The target is a YCII-related domain-containing protein from an unclassified member of the Paracoccaceae. Its site combines helices, strands and the loops between them, and the design aimed at it is an 81-residue minibinder.

Target sequence: MAKFIMAYYHSGKTPATPEEGAAQMERYMTWMMEHQAALIEPQNPLKNKRYITSDGVTEGGKVGSMMGYSIIEAANIDAAQAIVQTCPFLEMGDVELAELIQM

Starting design: KKKKKKKKRRKLTAKIFRRLLKNFQFFFYLLFFFDENKPPPSVRRYLRRFYRLARRAFFRFLRDLYDEDDVRFFARRFFSR

The predicted pose of the binder on its target:
Amino acid sequence: MAKFIMAYYHSGKTPATPEEGAAQMERYMTWMMEHQAALIEPQNPLKNKRYITSDGVTEGGKVGSMMGYSIIEAANIDAAQAIVQTCPFLEMGDVELAELIQM
Amino acid sequence: KKKKKKKKRRKLTAKIFRRLLKNFQFFFYLLFFFDENKPPPSVRRYLRRFYRLARRAFFRFLRDLYDEDDVRFFARRFFSR
Repeated sequence: MAKFIMAYYHSGKTPATPEEGAAQMERYMTWMMEHQAALIEPQNPLKNKRYITSDGVTEGGKVGSMMGYSIIEAANIDAAQAIVQTCPFLEMGDVELAELIQM
Repeated sequence: KKKKKKKKRRKLTAKIFRRLLKNFQFFFYLLFFFDENKPPPSVRRYLRRFYRLARRAFFRFLRDLYDEDDVRFFARRFFSR
């Protein structure tokens, strides 16, 4: 079993109506229940982001920076990808999936 | 003696409820938190209505899976103000 990061990036899409948003939330809750065992750290939201370079600091982070992440466990990257590909967050954003190097 | 075939009861524990509640809050954050600046009034009205609908959907989801008394017990404990 290996661990992977799911980094969430919002695309700027929002549900057209609050009713559609509630339906998306219900699909997300169902997905979380289906993958409960794989979701080691299901929710890590971020705030107070700063993008820091040798030239300066951008408060709020880089435009389009990740808004949060999850840590999942799966047999390999293909199994992890299958989990991510069914995630309802993909209706409003993108997920970057990467394997954690165990040191 | 008539034995009603009931939907298999699932016990809602504090651990499961807290995990589900955190997932609900995280999804709400992911959906709307991409801009931390003050949202315009039309967006704020949308978010208030969305939150009410999403909260109702969340409790409907729980009641489809768990005993109503358990759901009500934990809702009072974790959502009361």

Every structure and outcome here is computed, and none has been measured in the lab. Each mutant is built on the running best, initially the starting design, and compared with it.

F26Y+Y29K comes out behind in the prediction. In the binder's first helix, Y29 rests against target P45 and M67 and hydrogen-bonds to the backbone of L46 and M67, whereas lysine finds no stable partner. Tyrosine at binder position 26 keeps target Q43 and P45 but loses Y8. The lost Y29 interactions are a likely cause, though either mutation could contribute.

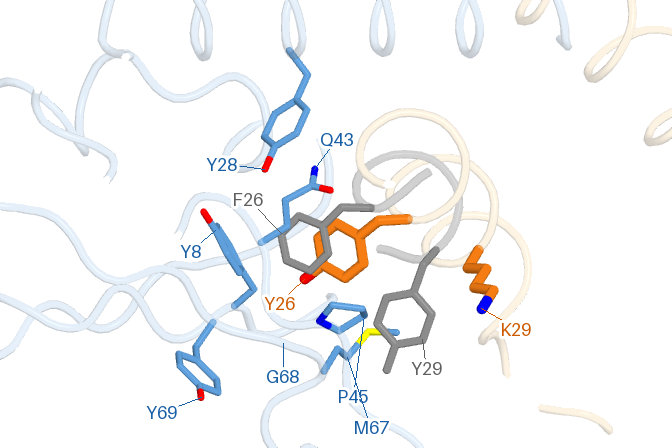
F26Y+Y29K near target Y8, Q43, P45 and M67, with old side chains gray, new ones orange and target residues blue. The close-ups each come from a single predicted structure, whose polar contacts are dashed; the text counts only contacts that most of the models share.

L30V+R60I also falls behind, and the model cannot place it with confidence. Binder L30 had filled a hydrophobic patch of target Y8, M67 and F89, while R60, in the second helix, formed a salt bridge with target E26. Valine has less reach and isoleucine no charge, so both are plausible liabilities.

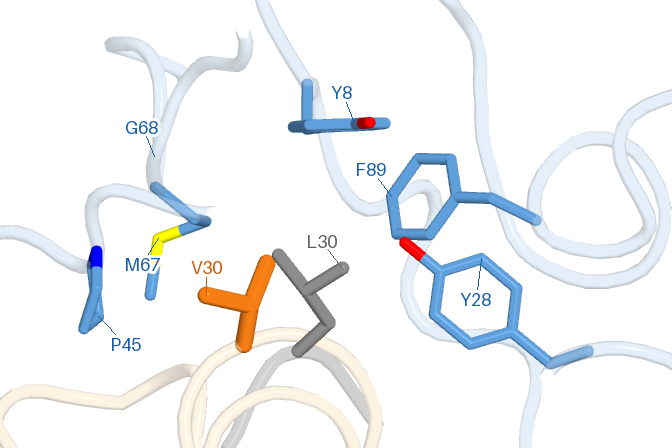
L30V beside target Y8, M67 and F89.

F26I+Y66D ends up behind, again without a reliable pose. The binder's F26 ring had lain against target Y8, Q43 and P45, while Y66 only grazed target M33. That makes the ring the likelier loss, although the aspartate's effect cannot be separated.

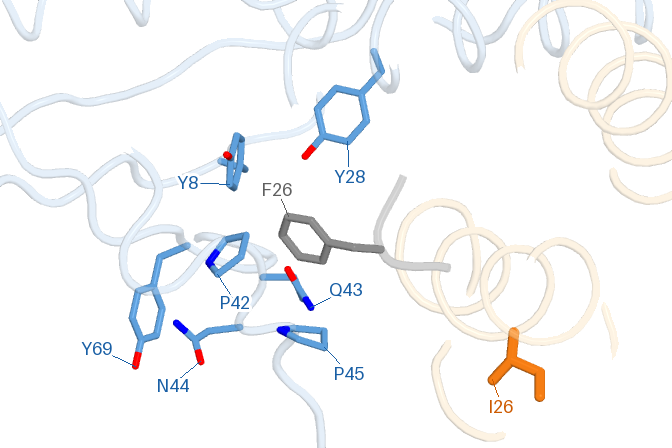
F26I, laid onto the earlier design's pose, near target Y8, Q43 and P45.

The prediction puts F58L+F61L behind and leaves its placement uncertain. These second-helix phenylalanines meet at target M29, with F61 extending to T30 and M33. Aromatic faces pair well with methionine, and leucines may cover too little of this surface.

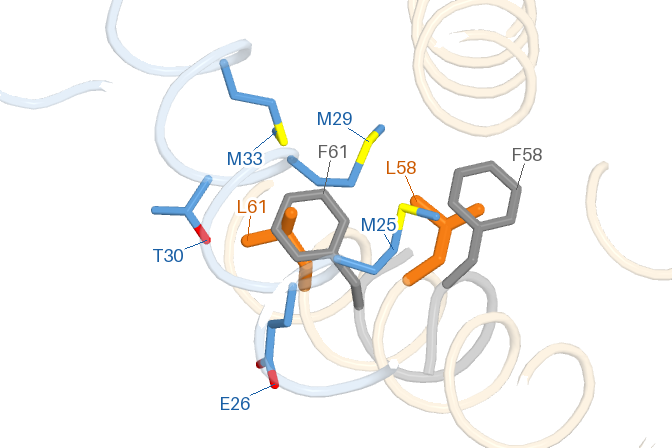
F58L+F61L facing target M29, T30 and M33.

K22R+F50L comes out level. Binder residue 22 only brushes target Q43 with either side chain, and leucine at 50 preserves the contacts with target P18 and G21. The starting design remains the running best.

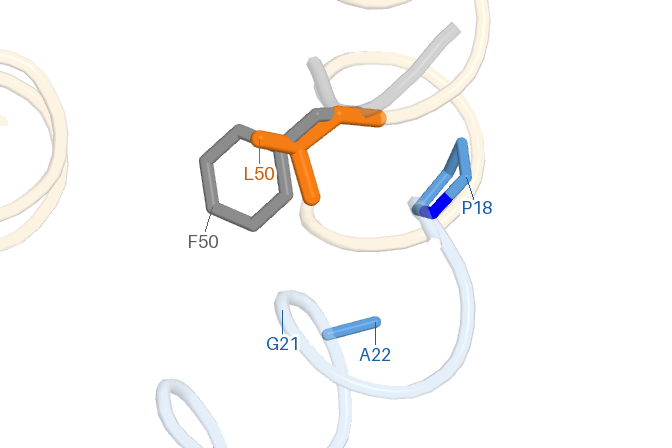
F50L beside target P18 and G21.

L31F+L53D comes out ahead in the prediction and becomes the running best. Binder residue 31 keeps its backbone hydrogen bond to target H10 and its contact with M92, and the ring trades P15 for Q24, P88 and F89. Binder F32 now meets target P15. In the second helix, D53 still touches target P18 but puts a negative charge near E19. The fuller packing at 31 probably outweighs that repulsion, though neither mutation is tested alone.

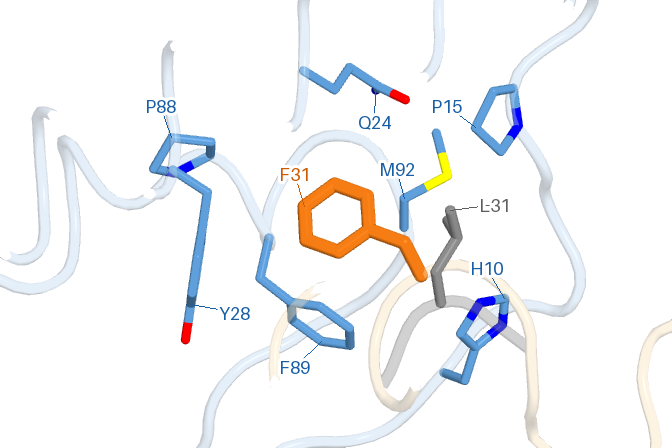
L31F among target H10, Q24, P88, F89 and M92.

F27L+F58Y drops far behind, with no trustworthy pose. Binder F27 had nestled among target Q24, M25 and Y28, and F58 against M25 and M29. Leucine may underfill the first site, and tyrosine may push a hydroxyl into the nonpolar second one.

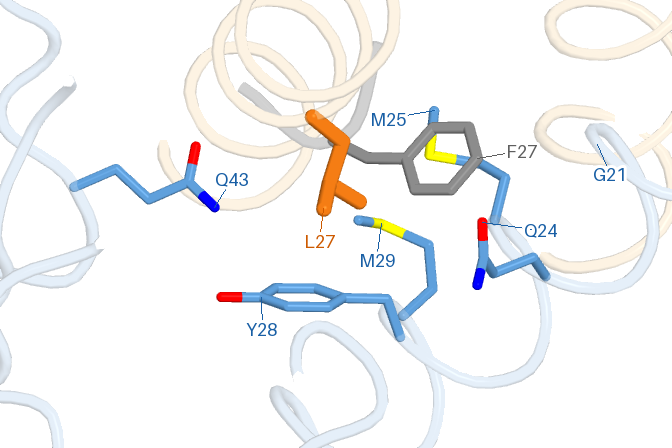
F27L near target Q24, M25 and Y28.

F33Y+F50L roughly ties the running best and is not kept. Binder loop residue 33 is peripheral either way. Leucine at 50 holds target P15 but releases T17 and P18, while binder Y46 gains a hydrogen bond to the target's A16 backbone. Despite further losses at target H10, G12 and T14, the smaller side chain appears tolerable here.

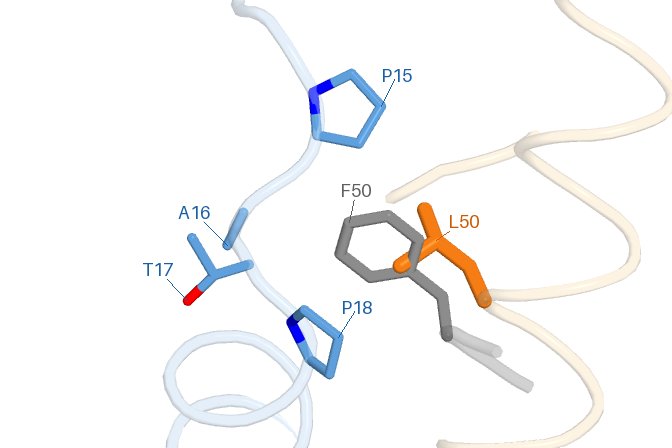
F50L alongside target P15, A16, T17 and P18.

N37V+A57F lands far behind. Binder N37 had only skimmed target L46 and K47, and valine makes no lasting contact. In the second helix, A57 sat against target A22 and E26; phenylalanine keeps only A22, and binder F50 loses target P15 and T17. A large ring in a space suited to a methyl group may be displacing the helix.

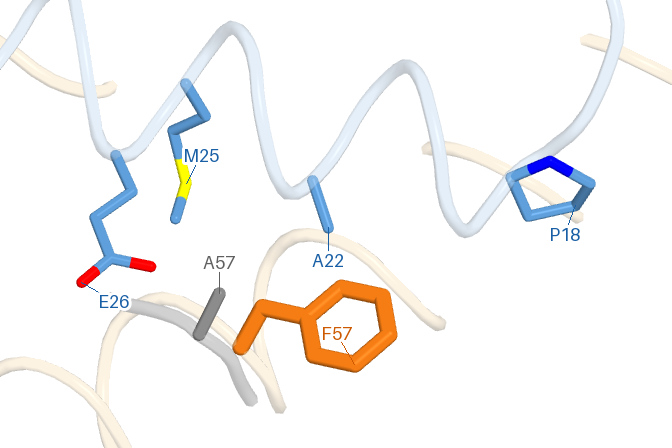
A57F facing target A22 and E26.

R60K+F61V trails the running best in the prediction. Lysine preserves the salt bridge to target E26, but valine at binder position 61 touches E26 and M29 and no longer reaches T30 or M33. With the charge pair intact, the lost aromatic coverage is the likelier explanation.

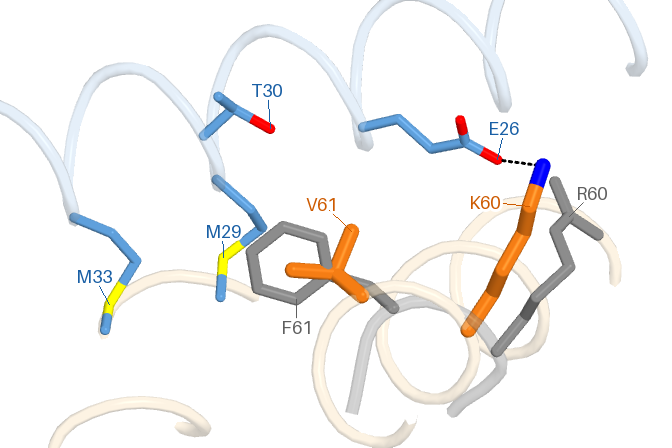
R60K+F61V near target E26, M29, T30 and M33.

K22T+N23V comes out behind. Threonine settles against target Q43 and P45, and valine adds Y28 to the M29 and M32 contacts while giving up asparagine's hydrogen bond to Q43. Farther along the first helix, binder Y29 loses target P45 and its hydrogen bonds to the L46 and M67 backbone. The new packing seemingly fails to repay these losses.

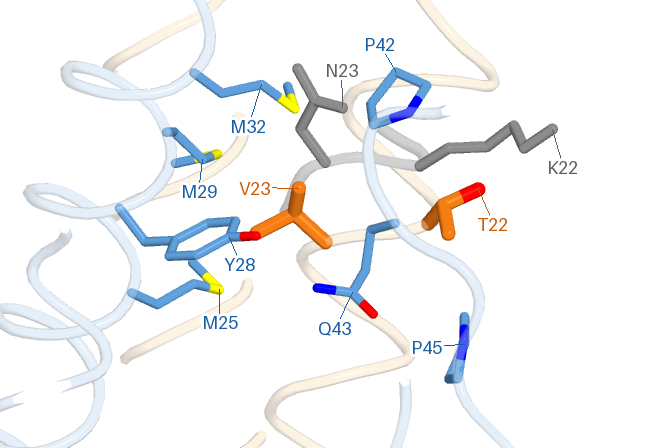
K22T+N23V near target Y28, M32, Q43 and P45.

F31Q+F34A moves ahead in the prediction and takes over as the running best. Glutamine retains the backbone hydrogen bond to target H10 and the M92 contact, and adds hydrogen bonds to Q24 and the G21 backbone. It gives up target P88 and F89, but binder F27 now reaches F89 and M92. Alanine at 34 drops the loop's contacts with target H10 and G12. Position 31 seems to suit an amide that satisfies nearby polar groups while F27 covers the hydrophobic ones, though trimming F34 may also help.

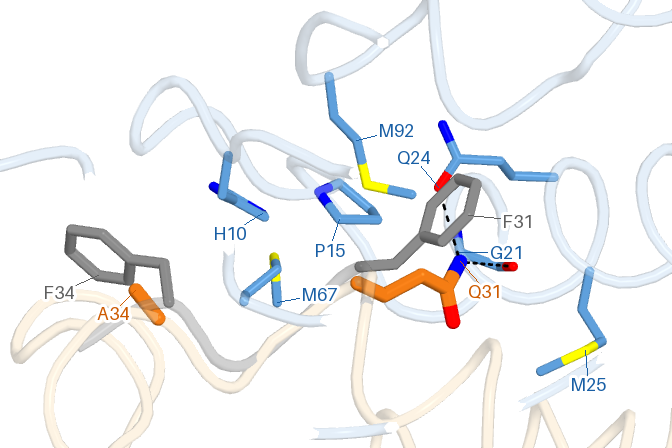
F31Q+F34A near target H10, G21, Q24 and M92.

R49W+F50L falls far behind. Tryptophan leans on target P18, which arginine only grazed, while leucine keeps P18 but loses P15, A16 and T17. Since F50L appeared in earlier ties, suspicion falls on the tryptophan or the combination, although the leucine could cost more in this background.

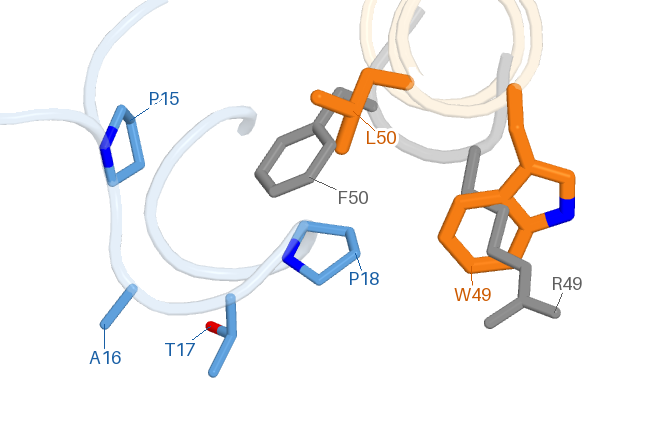
R49W+F50L beside target P15, A16, T17 and P18.

F33Q+N37E comes out even and is set aside. Glutamine in the binder's loop gains contact with target H10 and M67. Glutamate loses N37's hydrogen bond to the target's L46 backbone and its contact with K47. The changes may cancel, or neither may matter much.

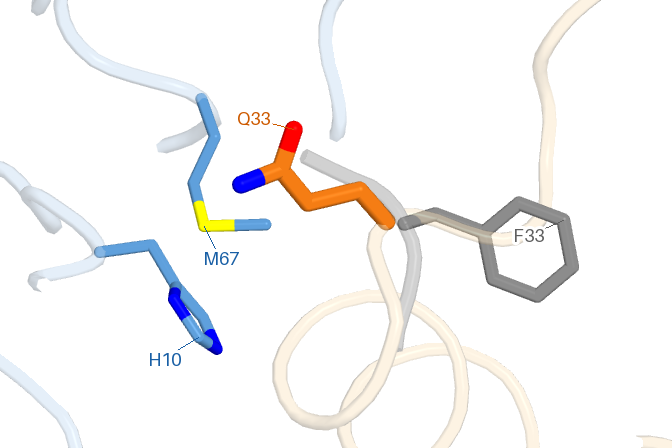
F33Q next to target H10 and M67.

P41K+Y46F leaves the prediction essentially unchanged, and the running best stands. Neither of these binder loop positions holds a persistent target contact before or after, which fits the tie.

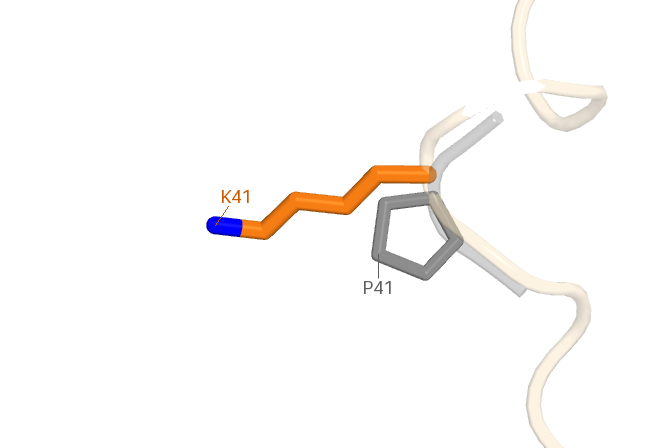
P41K, with no target residue close enough to be drawn.

F24Y+N37D comes out behind. Tyrosine still meets target M25, while aspartate loses binder N37's contacts with target L46 and K47. N37E lost them too in a mutant that tied, so the contacts alone do not explain this result. A hydroxyl beside methionine may be unfavorable, or aspartate may suit the loop poorly.

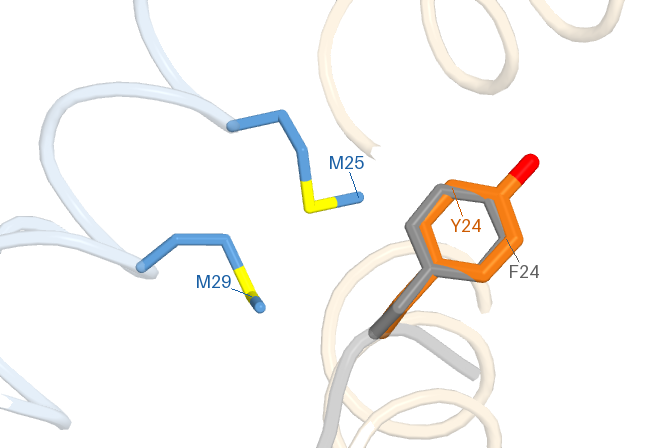
F24Y near target M25 and M29.

N23H+L30F finishes level and is not carried forward. Histidine hydrogen-bonds to target Y28 and Q43, and phenylalanine adds target P45 and G68 to the Y8, M67 and F89 patch. However, binder F27 loses target F89, and Y29 loses its L46 hydrogen bond and its packing against M67. The larger side chains appear to gain partly at their neighbors' expense.

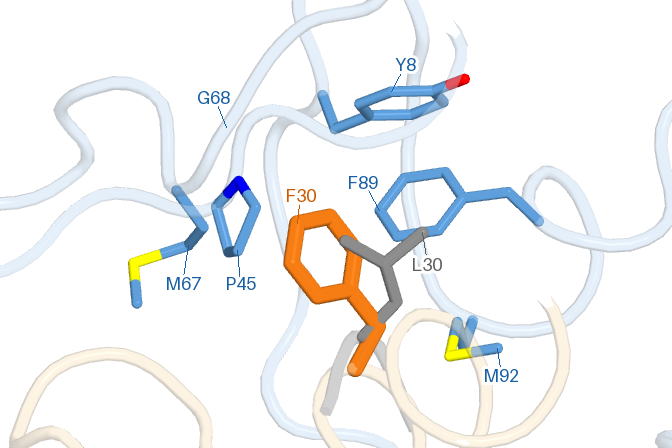
L30F among target Y8, P45, M67, G68 and F89.

The overall best comes from L31F+L53D followed by F31Q+F34A, a net change of L31Q+F34A+L53D. It comes out far ahead of the starting design in the prediction, with a confidently modelled interface.

Final design: KKKKKKKKRRKLTAKIFRRLLKNFQFFFYLQFFADENKPPPSVRRYLRRFYRDARRAFFRFLRDLYDEDDVRFFARRFFSR

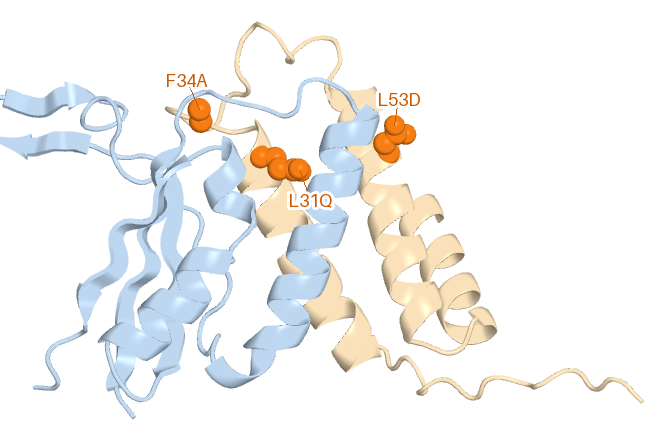
The final complex, with the target pale blue, the binder pale orange and the side chains that differ from the start as orange spheres.

The predictions favor a hydrophobic first helix with well-placed polar partners, although paired mutations make each assignment an inference. Binder F26 lies against target Y8, Q43 and P45, and F27 spans target Q24, M25, Y28, P88, F89 and M92. Leucine, or possibly phenylalanine, at binder position 30 covers target Y8, M67 and F89. Binder Y29 hydrogen-bonds to the target backbone at L46 and M67, and Q31 to target H10, G21 and Q24.

On the second helix, the predictions favor phenylalanines at 58 and 61 over the target's M29 to M33 surface, a positive charge at 60 opposite target E26, and a small residue at 57. Binder positions 33, 41 and 46 look permissive, and 50 can accept leucine in some settings. The changes to avoid are smaller side chains at binder positions 26, 27, 30, 58 and 61, disruption of Y29's hydrogen bonds, bulky rings at 49 or 57 and, more tentatively, hydroxyls on the rings that face the target's methionines.